Interviewer: The binder covers a helical, mostly nonpolar stretch near the C-terminus of an Actinomycetes hemerythrin.

The target sequence, possibly one domain of the protein, is: MGHGGNVIQELTADHREVDELFARIQAMPPGDPGRRELADELTRELVRHAVAEEEHLYPTVRRYVDDGDDLADKEIADHGRIEGLLKDLEDCRPDDDRFDALVDELKASVTAHVADEENHLFPLLAESCSGEALDVLGARVRAAKESAPTRPHPAAPDTPPANRLLAPGMGMVDRVRDALSGRGHQRQG

The starting minibinder, 86 residues long, is: RRRDRRDRRDYRDDRHDRRYYRKLREYIYYIKKFLKFQKEFIELILQKLREHPTEESYKLAEKMIEALAKYAEEFIKEMIKLLRQL

Folding the sequences together gives this model.
Amino acid sequence: MGHGGNVIQELTADHREVDELFARIQAMPPGDPGRRELADELTRELVRHAVAEEEHLYPTVRRYVDDGDDLADKEIADHGRIEGLLKDLEDCRPDDDRFDALVDELKASVTAHVADEENHLFPLLAESCSGEALDVLGARVRAAKESAPTRPHPAAPDTPPANRLLAPGMGMVDRVRDALSGRGHQRQG
Amino acid sequence: RRRDRRDRRDYRDDRHDRRYYRKLREYIYYIKKFLKFQKEFIELILQKLREHPTEESYKLAEKMIEALAKYAEEFIKEMIKLLRQL
Repeated sequence: MGHGGNVIQELTADHREVDELFARIQAMPPGDPGRRELADELTRELVRHAVAEEEHLYPTVRRYVDDGDDLADKEIADHGRIEGLLKDLEDCRPDDDRFDALVDELKASVTAHVADEENHLFPLLAESCSGEALDVLGARVRAAKESAPTRPHPAAPDTPPANRLLAPGMGMVDRVRDALSGRGHQRQG
Repeated sequence: RRRDRRDRRDYRDDRHDRRYYRKLREYIYYIKKFLKFQKEFIELILQKLREHPTEESYKLAEKMIEALAKYAEEFIKEMIKLLRQL
């Protein structure tokens, strides 16, 4: 789902949407079927967001930001840990004692990752790229999210060119699987 | 004594062959994954049609096949670009 603006505005809006999803999940009692639905929505939004960053944001960081390779490697490692937690959560029943523990651990990991991006990475990117470049990157990230996977794929490539070539295929398969399972009731079209 | 082109070929061929075969292996991986996703996508479409043989399901299948064709076209275009760089 696209928000508009440059890449920093787009991704920051994603982060706030994710914050709201965590809050909604944690407000629901164990066993509420709505918890599963919100966890699935959180998963879709996080995976789409992370894949778009891996396809476009982090390659730009590597190219233009001092120490960009180390910064990108750290953020991608965070994504690997988050994706592992999302995979575990996907298999977890909403009334399982592990559900709350997984959500808590996921929230902690995402919050730390988001803070690092917003307080460290994004300022460095803004110093290194023109406003026009940030706008173009925003459009690329929005486009990538449209075709991105909606389910965690820990073994999938996380760097170009492989991820850009293969992510749309995974996204198509995921969306059919979602439709067959009833996951994400608003995926018309 | 067999010290002809084999010694020079080993020096240049090994370096060129290693880089070439690494790239070829990467491209085969991309193609294999692409084919895997095509197969999975088709199997899921067939599952939908088998379980729900409705006009609605057939219309969805048509949309999905069109999306598959578009993805395949874009994948082939990018693979051609990569192959030209070998």

How should I read the comparisons?

Designer: Every structure and outcome here is a prediction, not a measurement. Each candidate carries binder mutations and is compared with the reference, the best design so far. Initially that is the starting design, which cannot be placed reliably on the target.

Interviewer: I only have budget for variants that improve binding. Does A67D/Y71G qualify?

Designer: It doesn't; predicted binding goes down. Neither version has a reliable pose, so contacts offer no explanation. Aspartate and glycine both tend to weaken helices and may unsettle the binder's second helix.

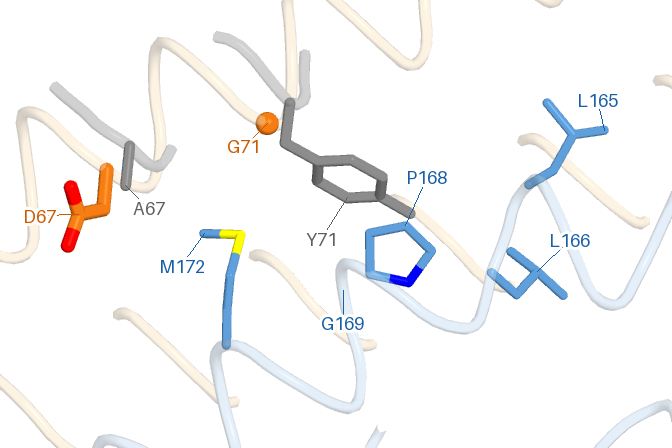
A67D/Y71G near target Leu165, Pro168 and Met172, with old side chains gray, new ones orange and target residues blue. These views use one predicted model apiece and draw its polar contacts as dashes; the text follows the consensus of the predictions, so the two can differ.

Interviewer: Rate L44I: helps, hurts, or neutral?

Designer: It hurts, by prediction. Isoleucine branches closer to the backbone, which may suit the binder's first helix less well, but the placement remains too uncertain to tell.

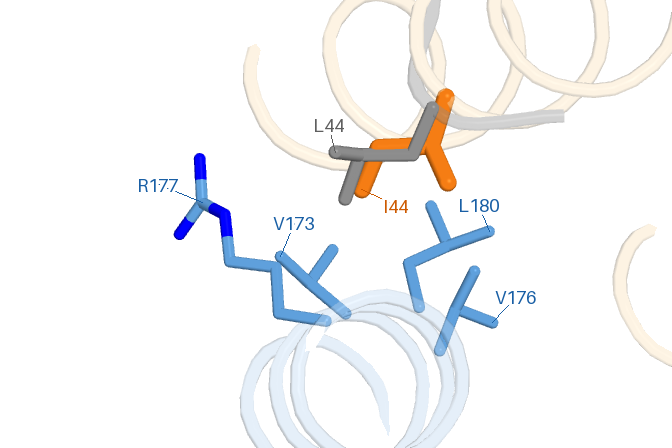
L44I beside target Val173, Val176, Arg177 and Leu180.

Interviewer: I'd welcome your opinion on whether F37L pushes affinity up or down.

Designer: Up, by a large predicted margin. The binder now takes a defined position, with Leu37 on its first helix against target Gly169 and Met170. Glycine lets a neighboring helix come close, and leucine may fit that space better than a rigid ring. This becomes the reference.

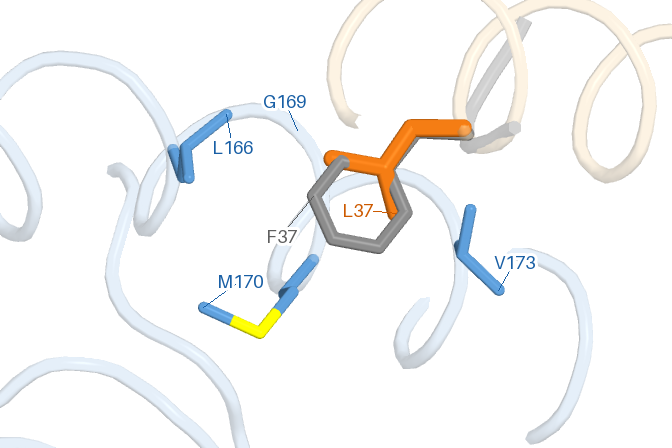
F37L beside target Leu166, Gly169, Met170 and Val173.

Interviewer: Tell me plainly whether K48L helps or harms binding.

Designer: It harms predicted binding badly. Lysine and leucine at this first-helix position both rest against target Leu180, so the contacts don't explain the drop.

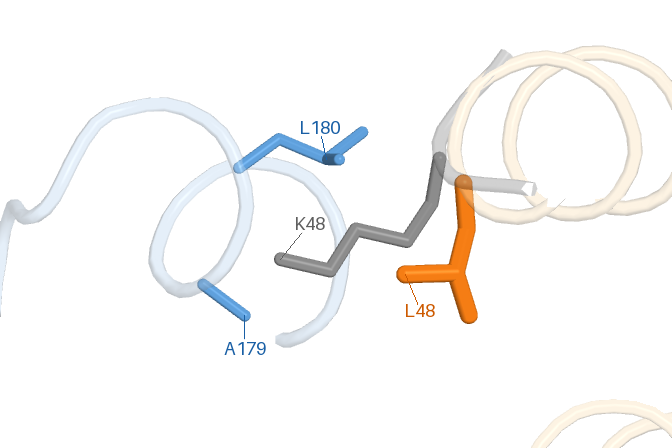
K48L beside target Ala179 and Leu180.

Interviewer: Is Y71V worth synthesizing if my goal is tighter binding?

Designer: No, it is expected to bind far worse. Binder Tyr71, on the second helix, hydrogen-bonds to the backbone of target Leu165 and lies across Pro168, Gly169 and Met172. With valine the pose becomes uncertain, probably because it supplies neither the reach nor the hydroxyl.

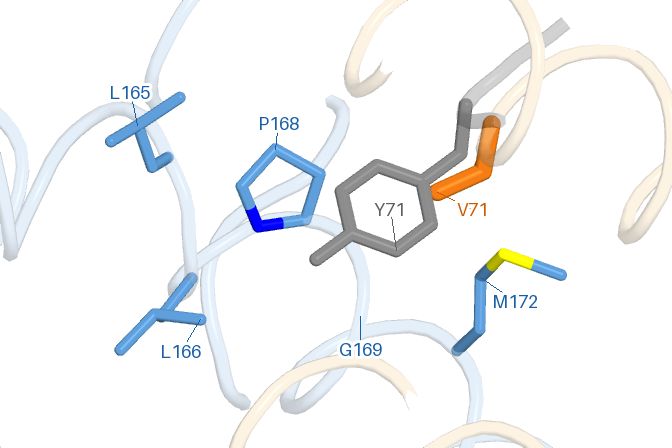
Y71V with target Leu165, Pro168, Gly169 and Met172.

Interviewer: On a budget reserved for better binders, does L82V qualify?

Designer: It doesn't; computed binding falls sharply. Leu82, late in the binder's second helix, only grazes target Pro161 and Leu165, yet valine leaves no dependable pose. Such light contacts hardly explain that; valine's weaker helix preference may contribute.

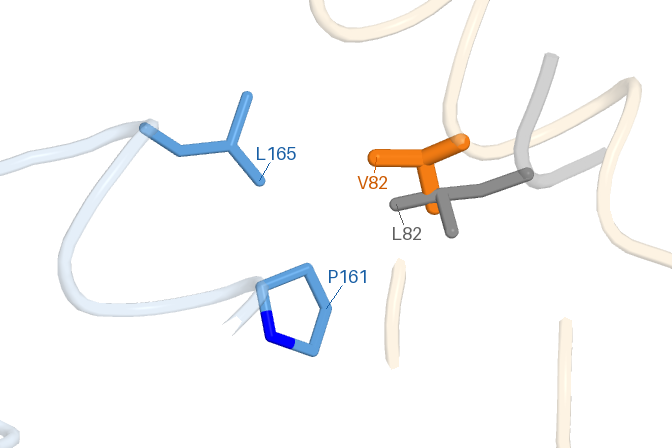
L82V near target Pro161 and Leu165.

Interviewer: How do you rate E78H: helpful, harmful, or neutral?

Designer: Harmful, in the prediction. Glu78 on the binder's second helix leans on target Leu165, and so does histidine, leaving the cause unclear.

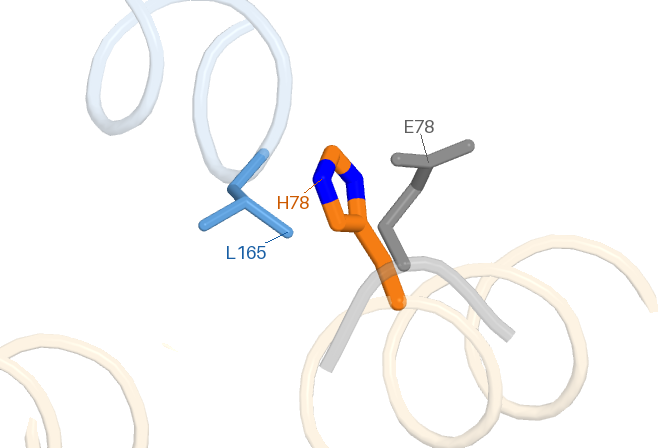
E78H beside target Leu165.

Interviewer: In your opinion, does I42A/H52K move affinity up or down?

Designer: Far down, as modelled. Neither binder Ile42, in the first helix, nor His52, in the loop, keeps hold of the target, yet the candidate loses its clear placement. The binder's own fold might suffer, though neither mutation can be singled out.

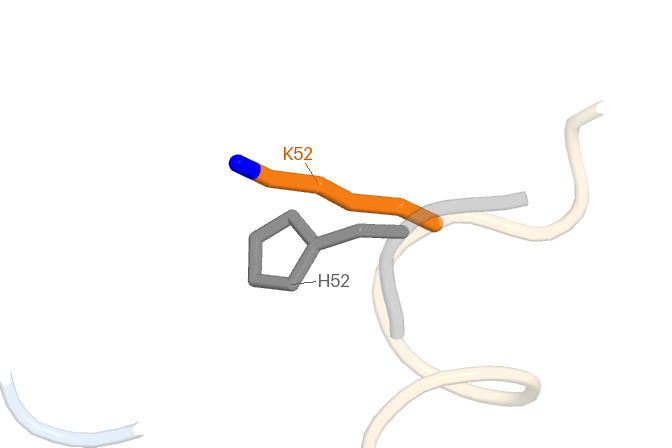
H52K, with no target residue near enough to draw.

Interviewer: Plainly, does Y71F/L82V help or harm?

Designer: It greatly harms predicted binding, and no trustworthy pose remains. Phenylalanine lacks the hydroxyl that bonds to the backbone of target Leu165. However, L82V alone is already very damaging, so this doesn't establish what that bond is worth.

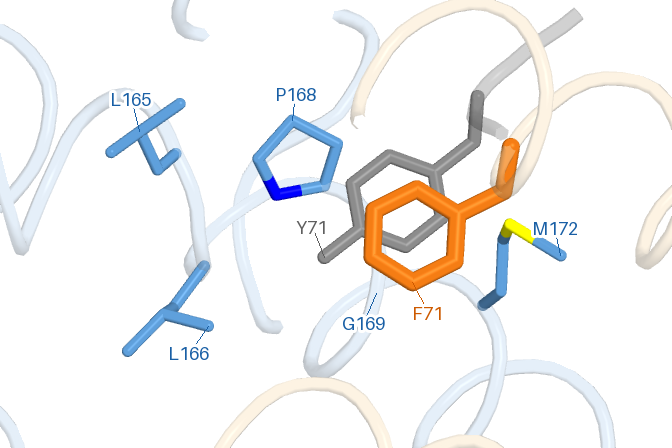
Y71F with target Leu165, Pro168, Gly169 and Met172.

Interviewer: Is L60F worth making for tighter binding?

Designer: Likely so; predicted binding improves. Leu60 on the binder's second helix has no consistent target contact, whereas phenylalanine reaches target Val176 and Ala179. Binder Gln47 also gains contact with target Leu180, and binder Met64 with target Met172. The larger ring seems to fill a gap and seat this end more closely. The reference now carries F37L/L60F.

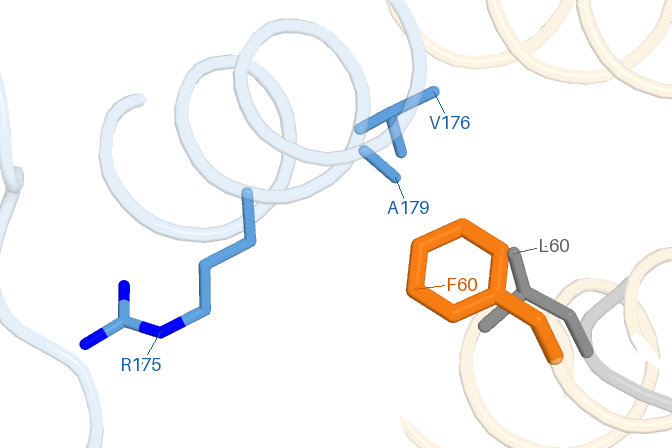
L60F near target Arg175, Val176 and Ala179.

Interviewer: I can only pay for improved binding. Does K33F qualify?

Designer: It doesn't; predicted binding is about flat. Lys33 on the binder's first helix touches target Leu166, and phenylalanine adds target Ala156, Pro157 and Met170. Meanwhile binder Met79 loses target Leu165, perhaps offsetting the gain. The reference keeps lysine.

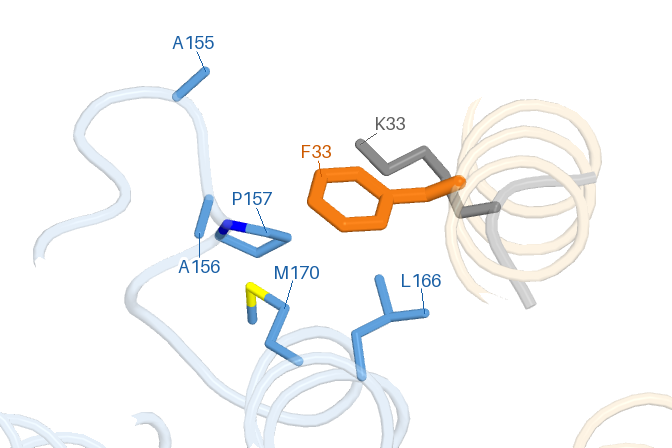
K33F with target Ala156, Pro157, Leu166 and Met170.

Interviewer: Rate Y71T: helps, hurts, or neutral?

Designer: It hurts predicted binding severely. Tyrosine's hold on the target from Leu165 to Met172 gives way to an uncertain pose. Threonine has a hydroxyl, but is probably too short to make the same backbone bond or cover the same surface.

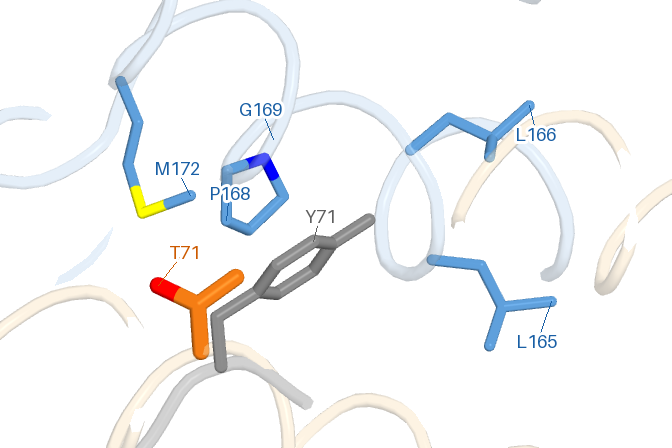
Y71T with target Leu165, Pro168, Gly169 and Met172.

Interviewer: Which way do you think F41I/L44V pushes affinity?

Designer: Down, by prediction. On the binder's first helix, Phe41 meets target Met172 and Val176; isoleucine keeps Met172 but trades Val176 for Gly169 and Val173. Binder Val44 retains leucine's target partners, Val176, Arg177 and Leu180. Elsewhere, binder Lys48 gains target Ala179, while binder Leu68 loses target Met172. The smaller side chains may pack less snugly, though their effects can't be separated.

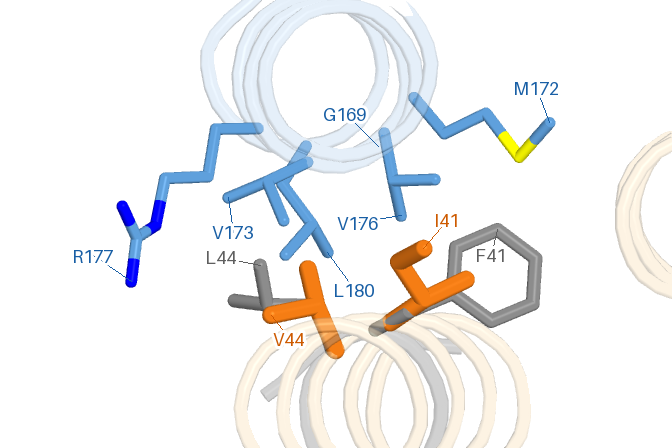
F41I/L44V with target Gly169, Met172, Val173, Val176, Arg177 and Leu180.

Interviewer: Tell me plainly whether Q47M helps or harms.

Designer: Neither, really; computed binding is about the same. Both side chains reach from the binder's first helix to target Leu180, and binder Met79 loses target Leu165. A greasier residue apparently adds little here, so glutamine stays.

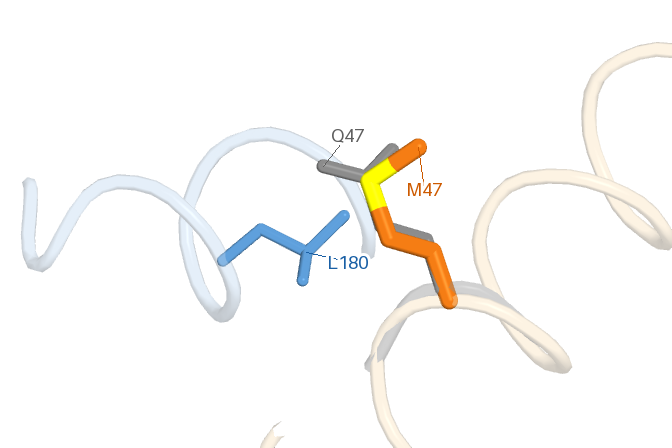
Q47M beside target Leu180.

Interviewer: Would F34V/L82I be worth synthesizing for a tighter binder?

Designer: No, it is predicted to bind much worse. At position 34 in the binder's first helix, both residues merely brush target Leu166, while Ile82 gives up leucine's faint contact with target Leu165. These changes explain little; two side chains branching near the backbone might strain the binder's helices.

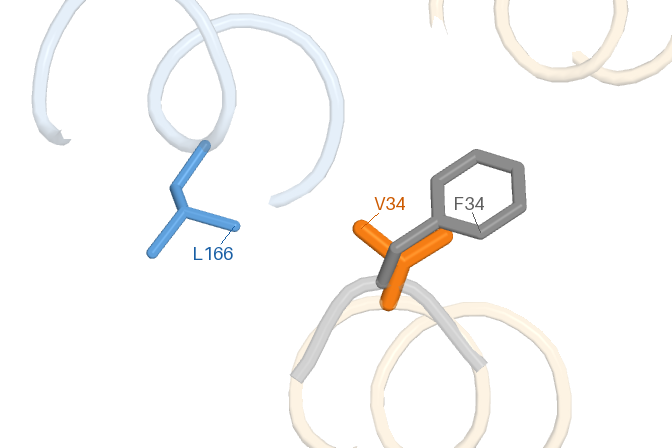
F34V near target Leu166.

Interviewer: Does F41R qualify for my improvements-only budget?

Designer: It doesn't; modelled binding drops steeply. The binder adopts a different pose, with Arg41 against target Leu165 instead of phenylalanine's partners, Met172 and Val176. Burying a charge on that nonpolar patch is probably too costly.

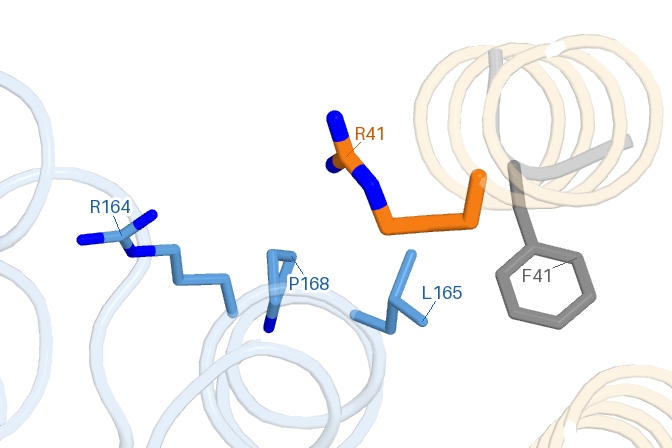
F41R with target Arg164, Leu165 and Pro168, the old binder overlaid on the new pose.

Interviewer: Rate I45L/K48L: helps, hurts, or neutral?

Designer: It helps predicted binding and becomes the reference. On the binder's first helix, Leu45 keeps isoleucine's contact with target Val176, while Leu48 touches target Ala179 as well as Leu180. K48L alone fares far worse on the earlier reference, so context seems to matter. I45L, L60F or both may let it fit, and neither new mutation can take sole credit.

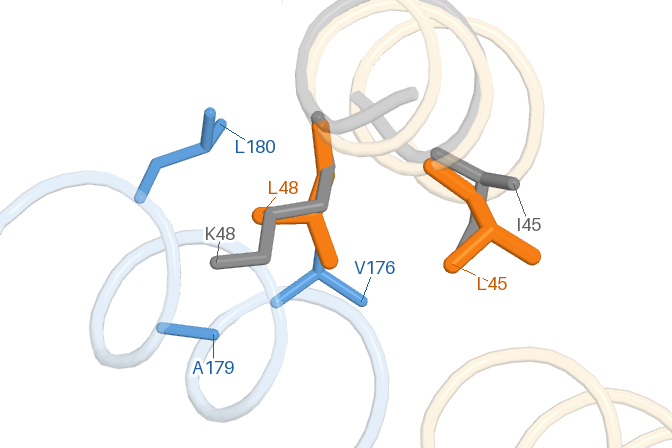
I45L/K48L with target Val176, Ala179 and Leu180.

Interviewer: Which design is best overall?

Designer: The one carrying F37L/I45L/K48L/L60F, which is predicted to bind far better than the start and has a confidently modelled interface.

Its sequence is: RRRDRRDRRDYRDDRHDRRYYRKLREYIYYIKKFLKLQKEFIELLLQLLREHPTEESYKFAEKMIEALAKYAEEFIKEMIKLLRQL

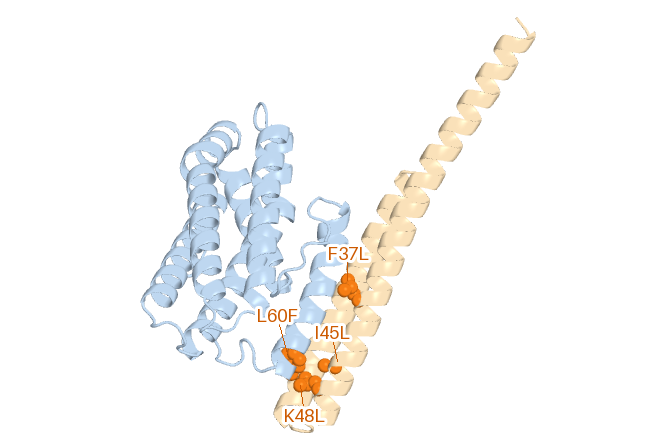
The whole final complex, target pale blue and binder pale orange, with the side chains of F37L/I45L/K48L/L60F as orange spheres.

Interviewer: What does this target want from a binder?

Designer: The predictions favor a nonpolar face spread over two helices. In the middle, they favor binder Leu37 against target Gly169 and Met170, aromatic Phe41 over target Met172 and Val176, and Tyr71 reaching the backbone of target Leu165. Binder Met64 and Leu68 also cover target Met172.

Toward target Val176, Ala179 and Leu180, they favor binder Phe60 together with leucines at 44, 45 and 48. At the other end, binder Tyr30, Phe75, Glu78 and Met79 surround target Leu165, and binder Leu82 meets target Pro161. Binder Glu40 forms a salt bridge with target Arg177, though no candidate tests it.

They show no reward for extra nonpolar surface at binder positions 33 or 47. They disfavor phenylalanine at 37, arginine at 41, short side chains at 71 and histidine at 78, and they argue against replacing the leucines at 44 and 82 with valine or isoleucine.